The target is a bacterial cupin domain protein, and the sequence shown may be just one domain of it.

Target sequence: MLIDFEQLDETEIKNFYGGTQSTYARMFADESNRIMRGRLAPGASIGPHTHETGSEIIFILSGTGKAFCGGATEALTPGMCHYCPKGHTHSLTADGAEALVFFAVVPQQ

Starting binder, an 83-residue minibinder: GALELVEKALNFIKKFEKKFKNAKTKEEWEKVVKEMEDSFDEYKDALIEAGKYVHDIPGLRFIENESDVKVFFILLALKYKIR

Predicted starting complex, target first:
Amino acid sequence: MLIDFEQLDETEIKNFYGGTQSTYARMFADESNRIMRGRLAPGASIGPHTHETGSEIIFILSGTGKAFCGGATEALTPGMCHYCPKGHTHSLTADGAEALVFFAVVPQQ
Amino acid sequence: GALELVEKALNFIKKFEKKFKNAKTKEEWEKVVKEMEDSFDEYKDALIEAGKYVHDIPGLRFIENESDVKVFFILLALKYKIR
Repeated sequence: MLIDFEQLDETEIKNFYGGTQSTYARMFADESNRIMRGRLAPGASIGPHTHETGSEIIFILSGTGKAFCGGATEALTPGMCHYCPKGHTHSLTADGAEALVFFAVVPQQ
Repeated sequence: GALELVEKALNFIKKFEKKFKNAKTKEEWEKVVKEMEDSFDEYKDALIEAGKYVHDIPGLRFIENESDVKVFFILLALKYKIR
């Protein structure tokens, strides 16, 4: 199957997981995966949260940001992949002058 | 306990899927979305509990907290969106 993000509506999620500003997301989900293309305006964040029943894989498409995961801060630039293992807490912040644009999947495990 | 909350969540999903299927205009769809969003406080705990056990409803098993409930509402509404 094809997921064409340009065919999906972009929706605003204010203060996602207690973060700042909004996450703008184009989303698909089935029984096994939650799949999105998301963006964070400069300074916006997705707050700390834990994936108890799955993991999260976040590939950076453009912009720069920071993830906090497993007691470490991870600087993220395009082409990098942030991996949050099952049971771990992570957060994501856009820290550049441009929006942080990313692809994310939450697979159930 | 947990069984009662899971049943409440499944009844919520069944109720709103029926309402969405019966909406024939964008205005009717928007009214159902508003009704669903207004019920957030009533159903959020039931939906969070159901996310632990119910794996065959798209989007439901990703619910671990209130932010995930809001994502689930978005996904459910978009499934039935009238253009």

The site spans several of the target's strands and loops. It includes a largely nonpolar patch (I13, F16, M27, F28, A29), along with Y17, the positively charged R34, and acidic loop residues such as D9, D30 and E52. The binder meets it mainly with its third helix and the preceding loop.

All structures and outcomes here are computed predictions, not laboratory measurements. Each mutant is compared with the parent sequence, meaning the best design so far. Edits always name binder residues.

## Mutant 1: E64Q and V71I

The binder's loop residue E64 touches target H51 and E52 and hydrogen-bonds to E52 and T53. Its V71, in helix 3, rests on target F16 and M27. If this mutant were built, would it be expected to outbind the parent sequence?

Result: Probably not; they are predicted to be about even, and the parent stays. Q64 bonds to the backbone of target T50 and E52, while I71 keeps F16 and trades M27 for I13 and R34. Some neighboring contacts disappear, so gains and losses may cancel.

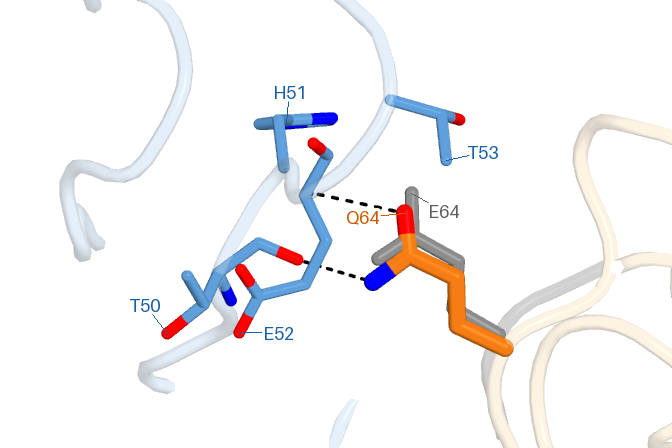
E64Q beside target T50, H51, E52 and T53, with the old side chain gray, the new one orange and target residues blue. These views use one predicted model apiece and draw its polar contacts as dashes; the discussion ignores those that don't recur across predictions.

## Mutant 2: H55N and V71S

The binder's loop residue H55 only grazes target E31, while V71 lies against target F16 and M27. What do these edits do to the interaction?

Result: They are predicted to loosen it, and both are dropped. The mutant cannot be placed reliably on the target. A small, polar serine probably suits the nonpolar patch poorly, though H55N may contribute.

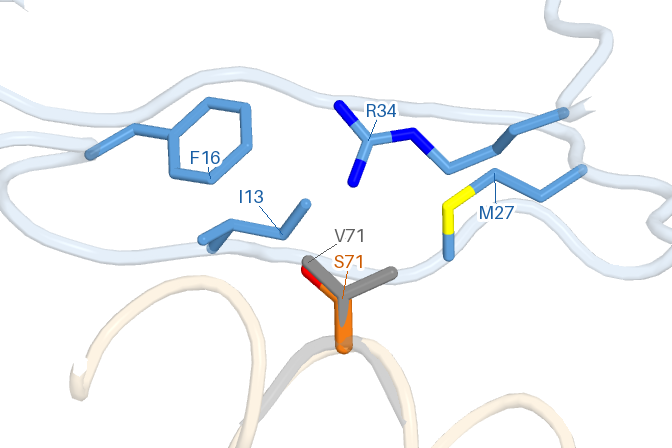
V71S, laid onto the earlier design's pose, with target I13, F16, M27 and R34.

## Mutant 3: L78Q

L78, in the binder's third helix, touches target D9 and T11. True or false: this mutant is predicted to bind less tightly than the parent sequence?

Result: False; predicted binding is tighter, and L78Q is carried forward. Q78 hydrogen-bonds to the backbone of target M27, and binder K81 now leans on target D9. An amide able to pair with backbone plausibly serves better than a leucine among polar neighbors.

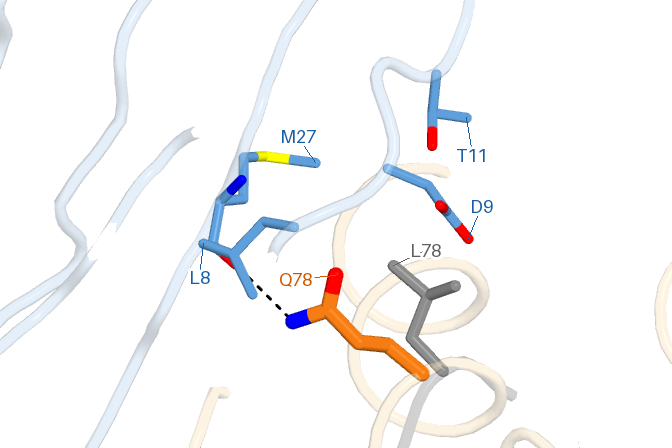
L78Q with target L8, D9, T11 and M27.

## Mutant 4: D68F and I74T

In helix 3, D68 touches and hydrogen-bonds to target Y17 and forms a salt bridge with target R34. Binder I74 contacts target T11, I13 and M27. Do these edits weaken or strengthen binding?

Result: They greatly weaken predicted binding and are discarded. No dependable bound structure emerges. Phenylalanine cannot replace the salt bridge, and threonine offers less nonpolar surface, so either or both could be responsible.

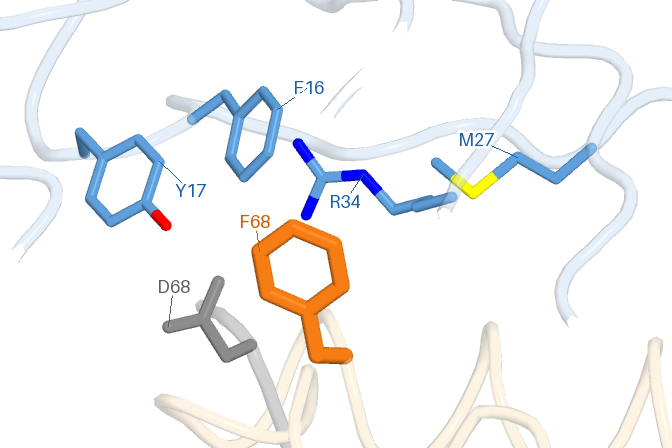
D68F with target F16, Y17, M27 and R34.

## Mutant 5: L75S

L75, in helix 3, lies across the target strand carrying M27, F28 and A29. Assuming this mutant were made, would it beat the parent sequence?

Result: Probably not; it is predicted to fall far short, so L75 stays. Its position on the target is uncertain, but serine is likely too small and polar to cover this strand.

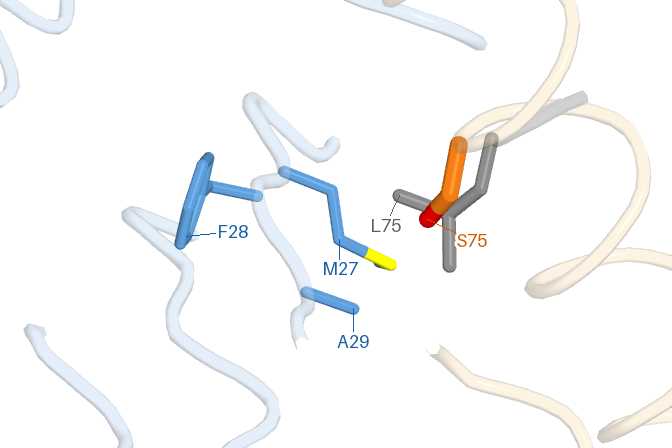
L75S with target M27, F28 and A29.

## Mutant 6: P58V and Q78Y

The binder's loop residue P58 rests against target D30, and its Q78 bonds to the backbone of target M27. How does this pair of edits affect the interaction?

Result: The modelled interaction loosens sharply, and neither edit is kept. There is no trustworthy arrangement to inspect. Losing proline may relax the loop, and tyrosine may fit poorly where glutamine bonded, but the effects cannot be separated.

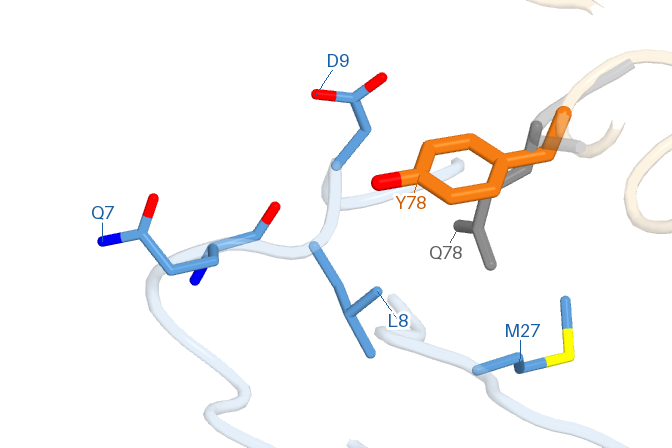
Q78Y with target Q7, L8, D9 and M27.

## Mutant 7: L75F

An aromatic ring replaces the binder leucine that covers target M27, F28 and A29. True or false: the mutant's computed binding is weaker than the parent's?

Result: True, it is predicted to bind less tightly, and leucine remains. F75 touches target F28 and A29 but loses M27. Nonpolar character alone seems insufficient here; shape probably matters too.

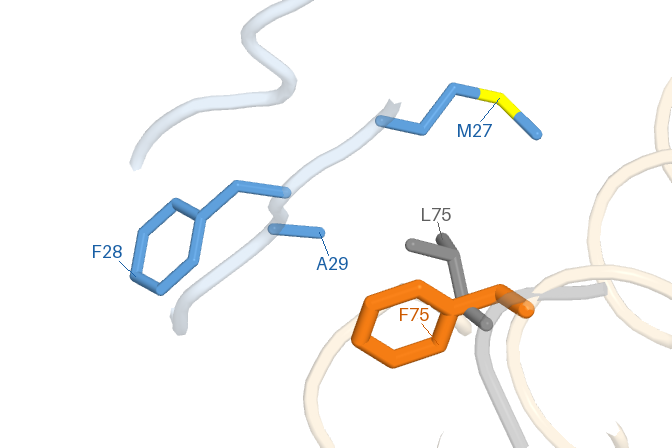
L75F with target M27, F28 and A29.

## Mutant 8: L75E

The same binder leucine, lying on target M27, F28 and A29, now becomes a negatively charged glutamate. Does that weaken or strengthen binding?

Result: Predicted binding becomes far weaker, and the parent stands. The bound geometry is unresolved. Burying a charge against a nonpolar surface is costly, which is the likely reason.

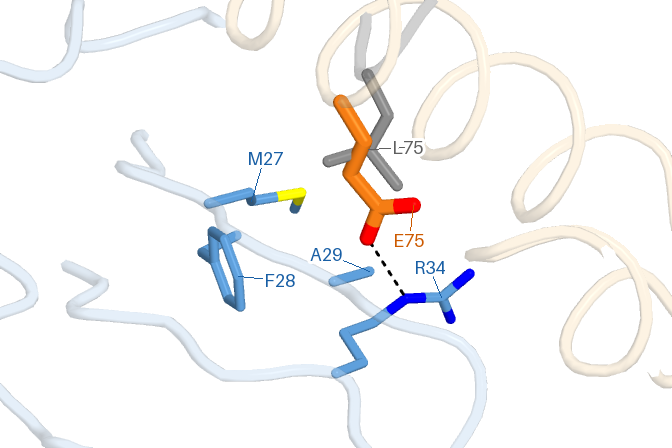
L75E with target M27, F28, A29 and R34.

## Mutant 9: V71L

In the current parent sequence, V71 contacts target F16, M27 and R34. Would a binder built with leucine here hold the target better?

Result: Probably not; the prediction puts them about level, and V71 stays. L71 keeps those contacts and also reaches target I13. The position appears to accept a somewhat larger aliphatic side chain without profiting from it.

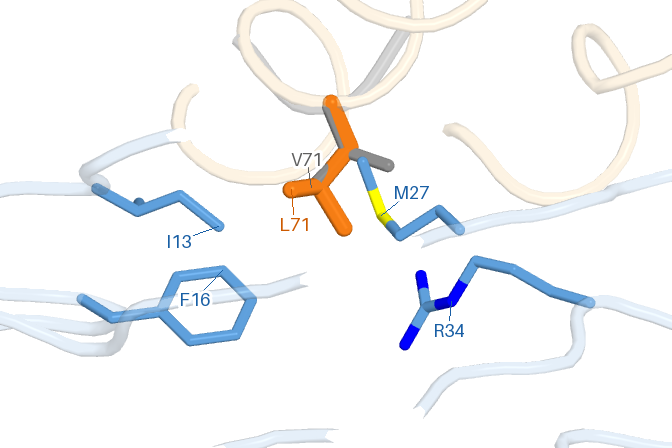
V71L with target I13, F16, M27 and R34.

## Mutant 10: F62H and S67D

The binder's loop residue F62 sits against target N33, R34 and V106. Its S67, in helix 3, touches target F16 and Y17 and bonds to the Y17 backbone. True or false: this mutant is expected to bind less tightly than its parent?

Result: False; it is predicted to bind more tightly, and both edits enter the parent sequence. H62 adds hydrogen bonds to target Q108 and the backbone of R34 and V106, while binder G59 gains a backbone bond with target D30. D67 still touches target F16 and Y17 but lacks serine's hydrogen bond. This mutant alone cannot show which edit helps.

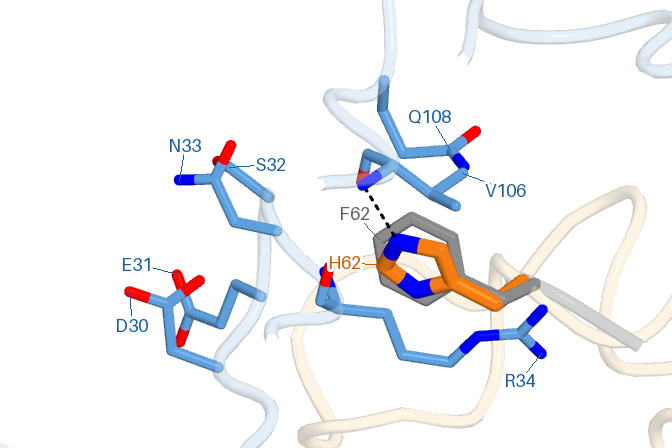
F62H with target D30, E31, S32, N33, R34, V106 and Q108.

## Mutant 11: D68H

Binder D68 pairs its charge with target R34 and both touches and hydrogen-bonds to target Y17. What does histidine here do to the interaction?

Result: It loosens the predicted interaction severely, so D68 is retained. No reliable complex is obtained. Histidine, like the phenylalanine tried earlier, is bulkier and lacks a negative charge, suggesting that the target's R34 and Y17 favor a compact carboxylate.

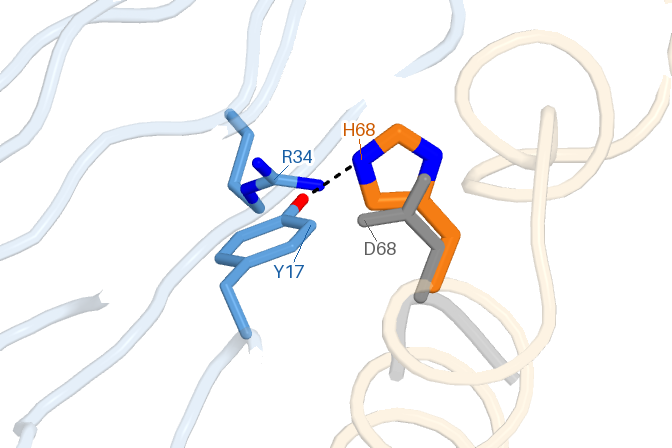
D68H with target Y17 and R34.

## Mutant 12: V71I and L75F

These binder positions lie a helical turn apart, V71 on target F16, M27 and R34, and L75 on target M27, F28 and A29. Does enlarging both weaken or strengthen binding?

Result: It weakens computed binding by a wide margin, and the parent is unchanged. The new contacts cannot be assigned with confidence. L75F is unfavorable alone, and extra bulk beside it may worsen the fit, although the parent has changed since that comparison.

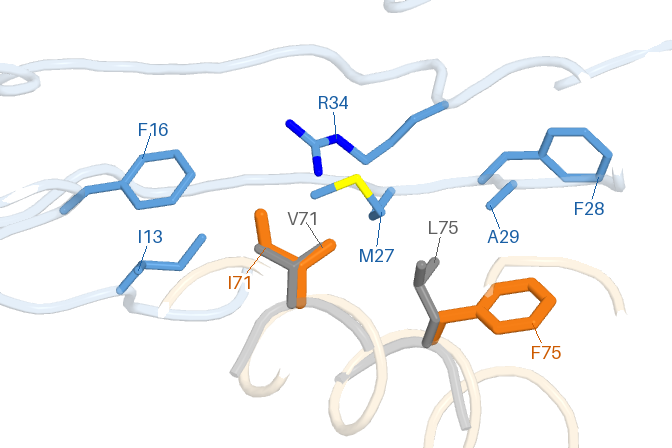
V71I and L75F with target I13, F16, M27, F28, A29 and R34.

## Mutant 13: H62F

Binder H62 touches target N33, R34, V106 and Q108, hydrogen-bonding to all but N33. With phenylalanine restored and D67 kept, would the mutant outbind the parent sequence?

Result: Probably not; predicted binding is about equal, and H62 stays. F62 covers much the same surface without those hydrogen bonds. Binder G59 loses its bond to target D30, while binder R61 gains one to the backbone of target E31. Either ring seems adequate, which points to S67D as the likelier source of the gain in mutant 10, though the contacts do not explain why.

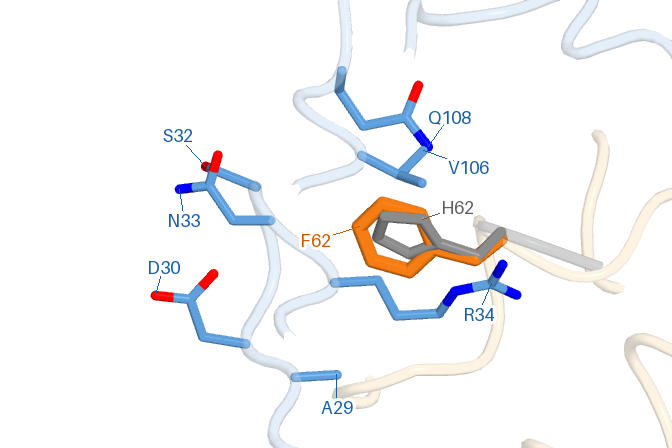
H62F with target A29, D30, S32, N33, R34, V106 and Q108.

## Mutant 14: D67E

Binder D67 nestles against target F16 and Y17. Glutamate keeps the charge and adds a carbon. What happens to the interaction?

Result: It is predicted to loosen, and the edit is dropped. E67 touches target Y17 and bonds to its backbone but leaves F16. Binder N65 and D68 also lose their close packing against Y17. The longer side chain may disturb the fit around that tyrosine.

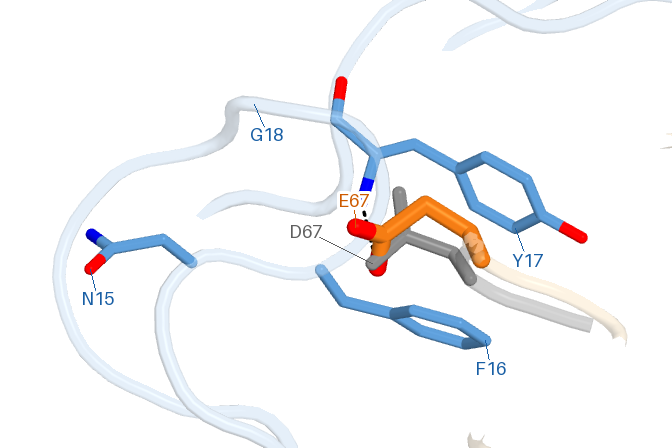
D67E with target N15, F16, Y17 and G18.

## Mutant 15: N65H

N65, in the binder loop before helix 3, touches target Y17. True or false: this mutant has weaker predicted binding than the parent sequence?

Result: False; its predicted binding is stronger, and it becomes the parent. H65 still touches target Y17, while binder E64 gains contact with target T53 and binder I74 loses target M27. A ring may sit better against tyrosine, but the contacts alone do not settle the reason.

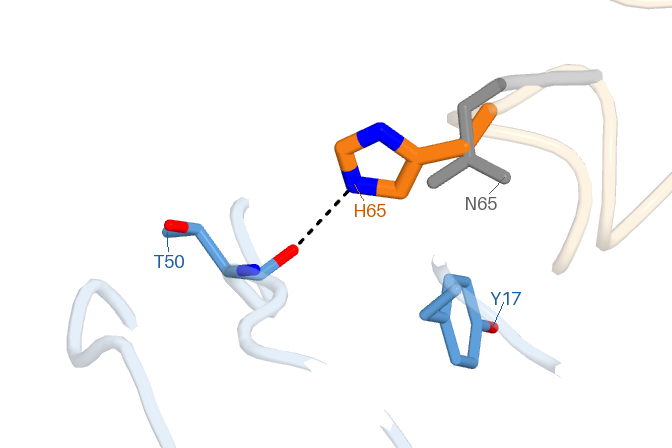
N65H with target Y17 and T50.

## Mutant 16: R61E

The binder's loop residue R61 lies against target Q108. Does reversing its charge weaken or strengthen binding?

Result: It weakens modelled binding, so R61 stays. E61 touches target E31 and Q108 and bonds to Q108 through its own backbone. However, the bonds from binder G59 to target D30 and from binder H62 to target V106 disappear. Repulsion from the target's D30 and E31 may shift the loop.

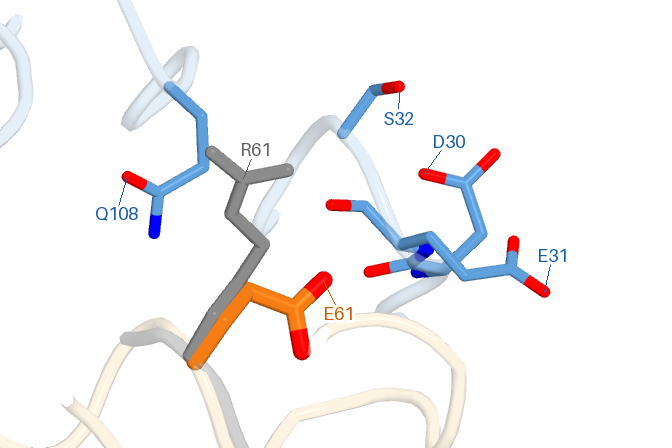
R61E with target D30, E31, S32 and Q108.

## The resulting design

The best design overall is mutant 15, carrying F62H, N65H, S67D and L78Q. It is predicted to bind far better than the starting binder, and its interface is modelled with confidence.

Final sequence: GALELVEKALNFIKKFEKKFKNAKTKEEWEKVVKEMEDSFDEYKDALIEAGKYVHDIPGLRHIEHEDDVKVFFILLAQKYKIR

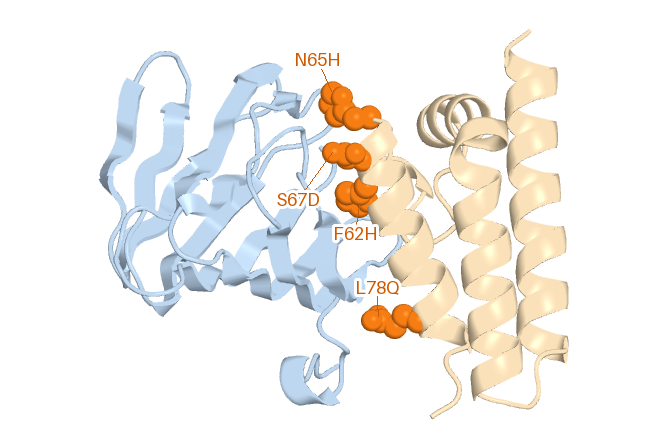
The whole final complex, with the target pale blue, the binder pale orange and side chains that differ from the start as orange spheres.

## What this target wants

The predictions favor an aliphatic face on binder helix 3, flanked by polar contacts. Leucine at 75 suits the target's M27 to A29 strand better than serine, glutamate or phenylalanine. Position 71 accepts valine, leucine and probably isoleucine against target F16. On either side, the favored residues are aspartate at 68, facing target R34 and Y17, and glutamine at 78, reaching the backbone of target M27.

Around target Y17, the predictions prefer histidine at binder position 65 and aspartate over glutamate at 67. Binder position 62 takes histidine or phenylalanine about equally. The changes to avoid are a polar or aromatic residue at 75, a ring in place of D68, and a negative charge at 61, near the target's acidic loop. Serine at 71, threonine at 74 and tyrosine at 78 also look unfavorable, though each appears only alongside another edit.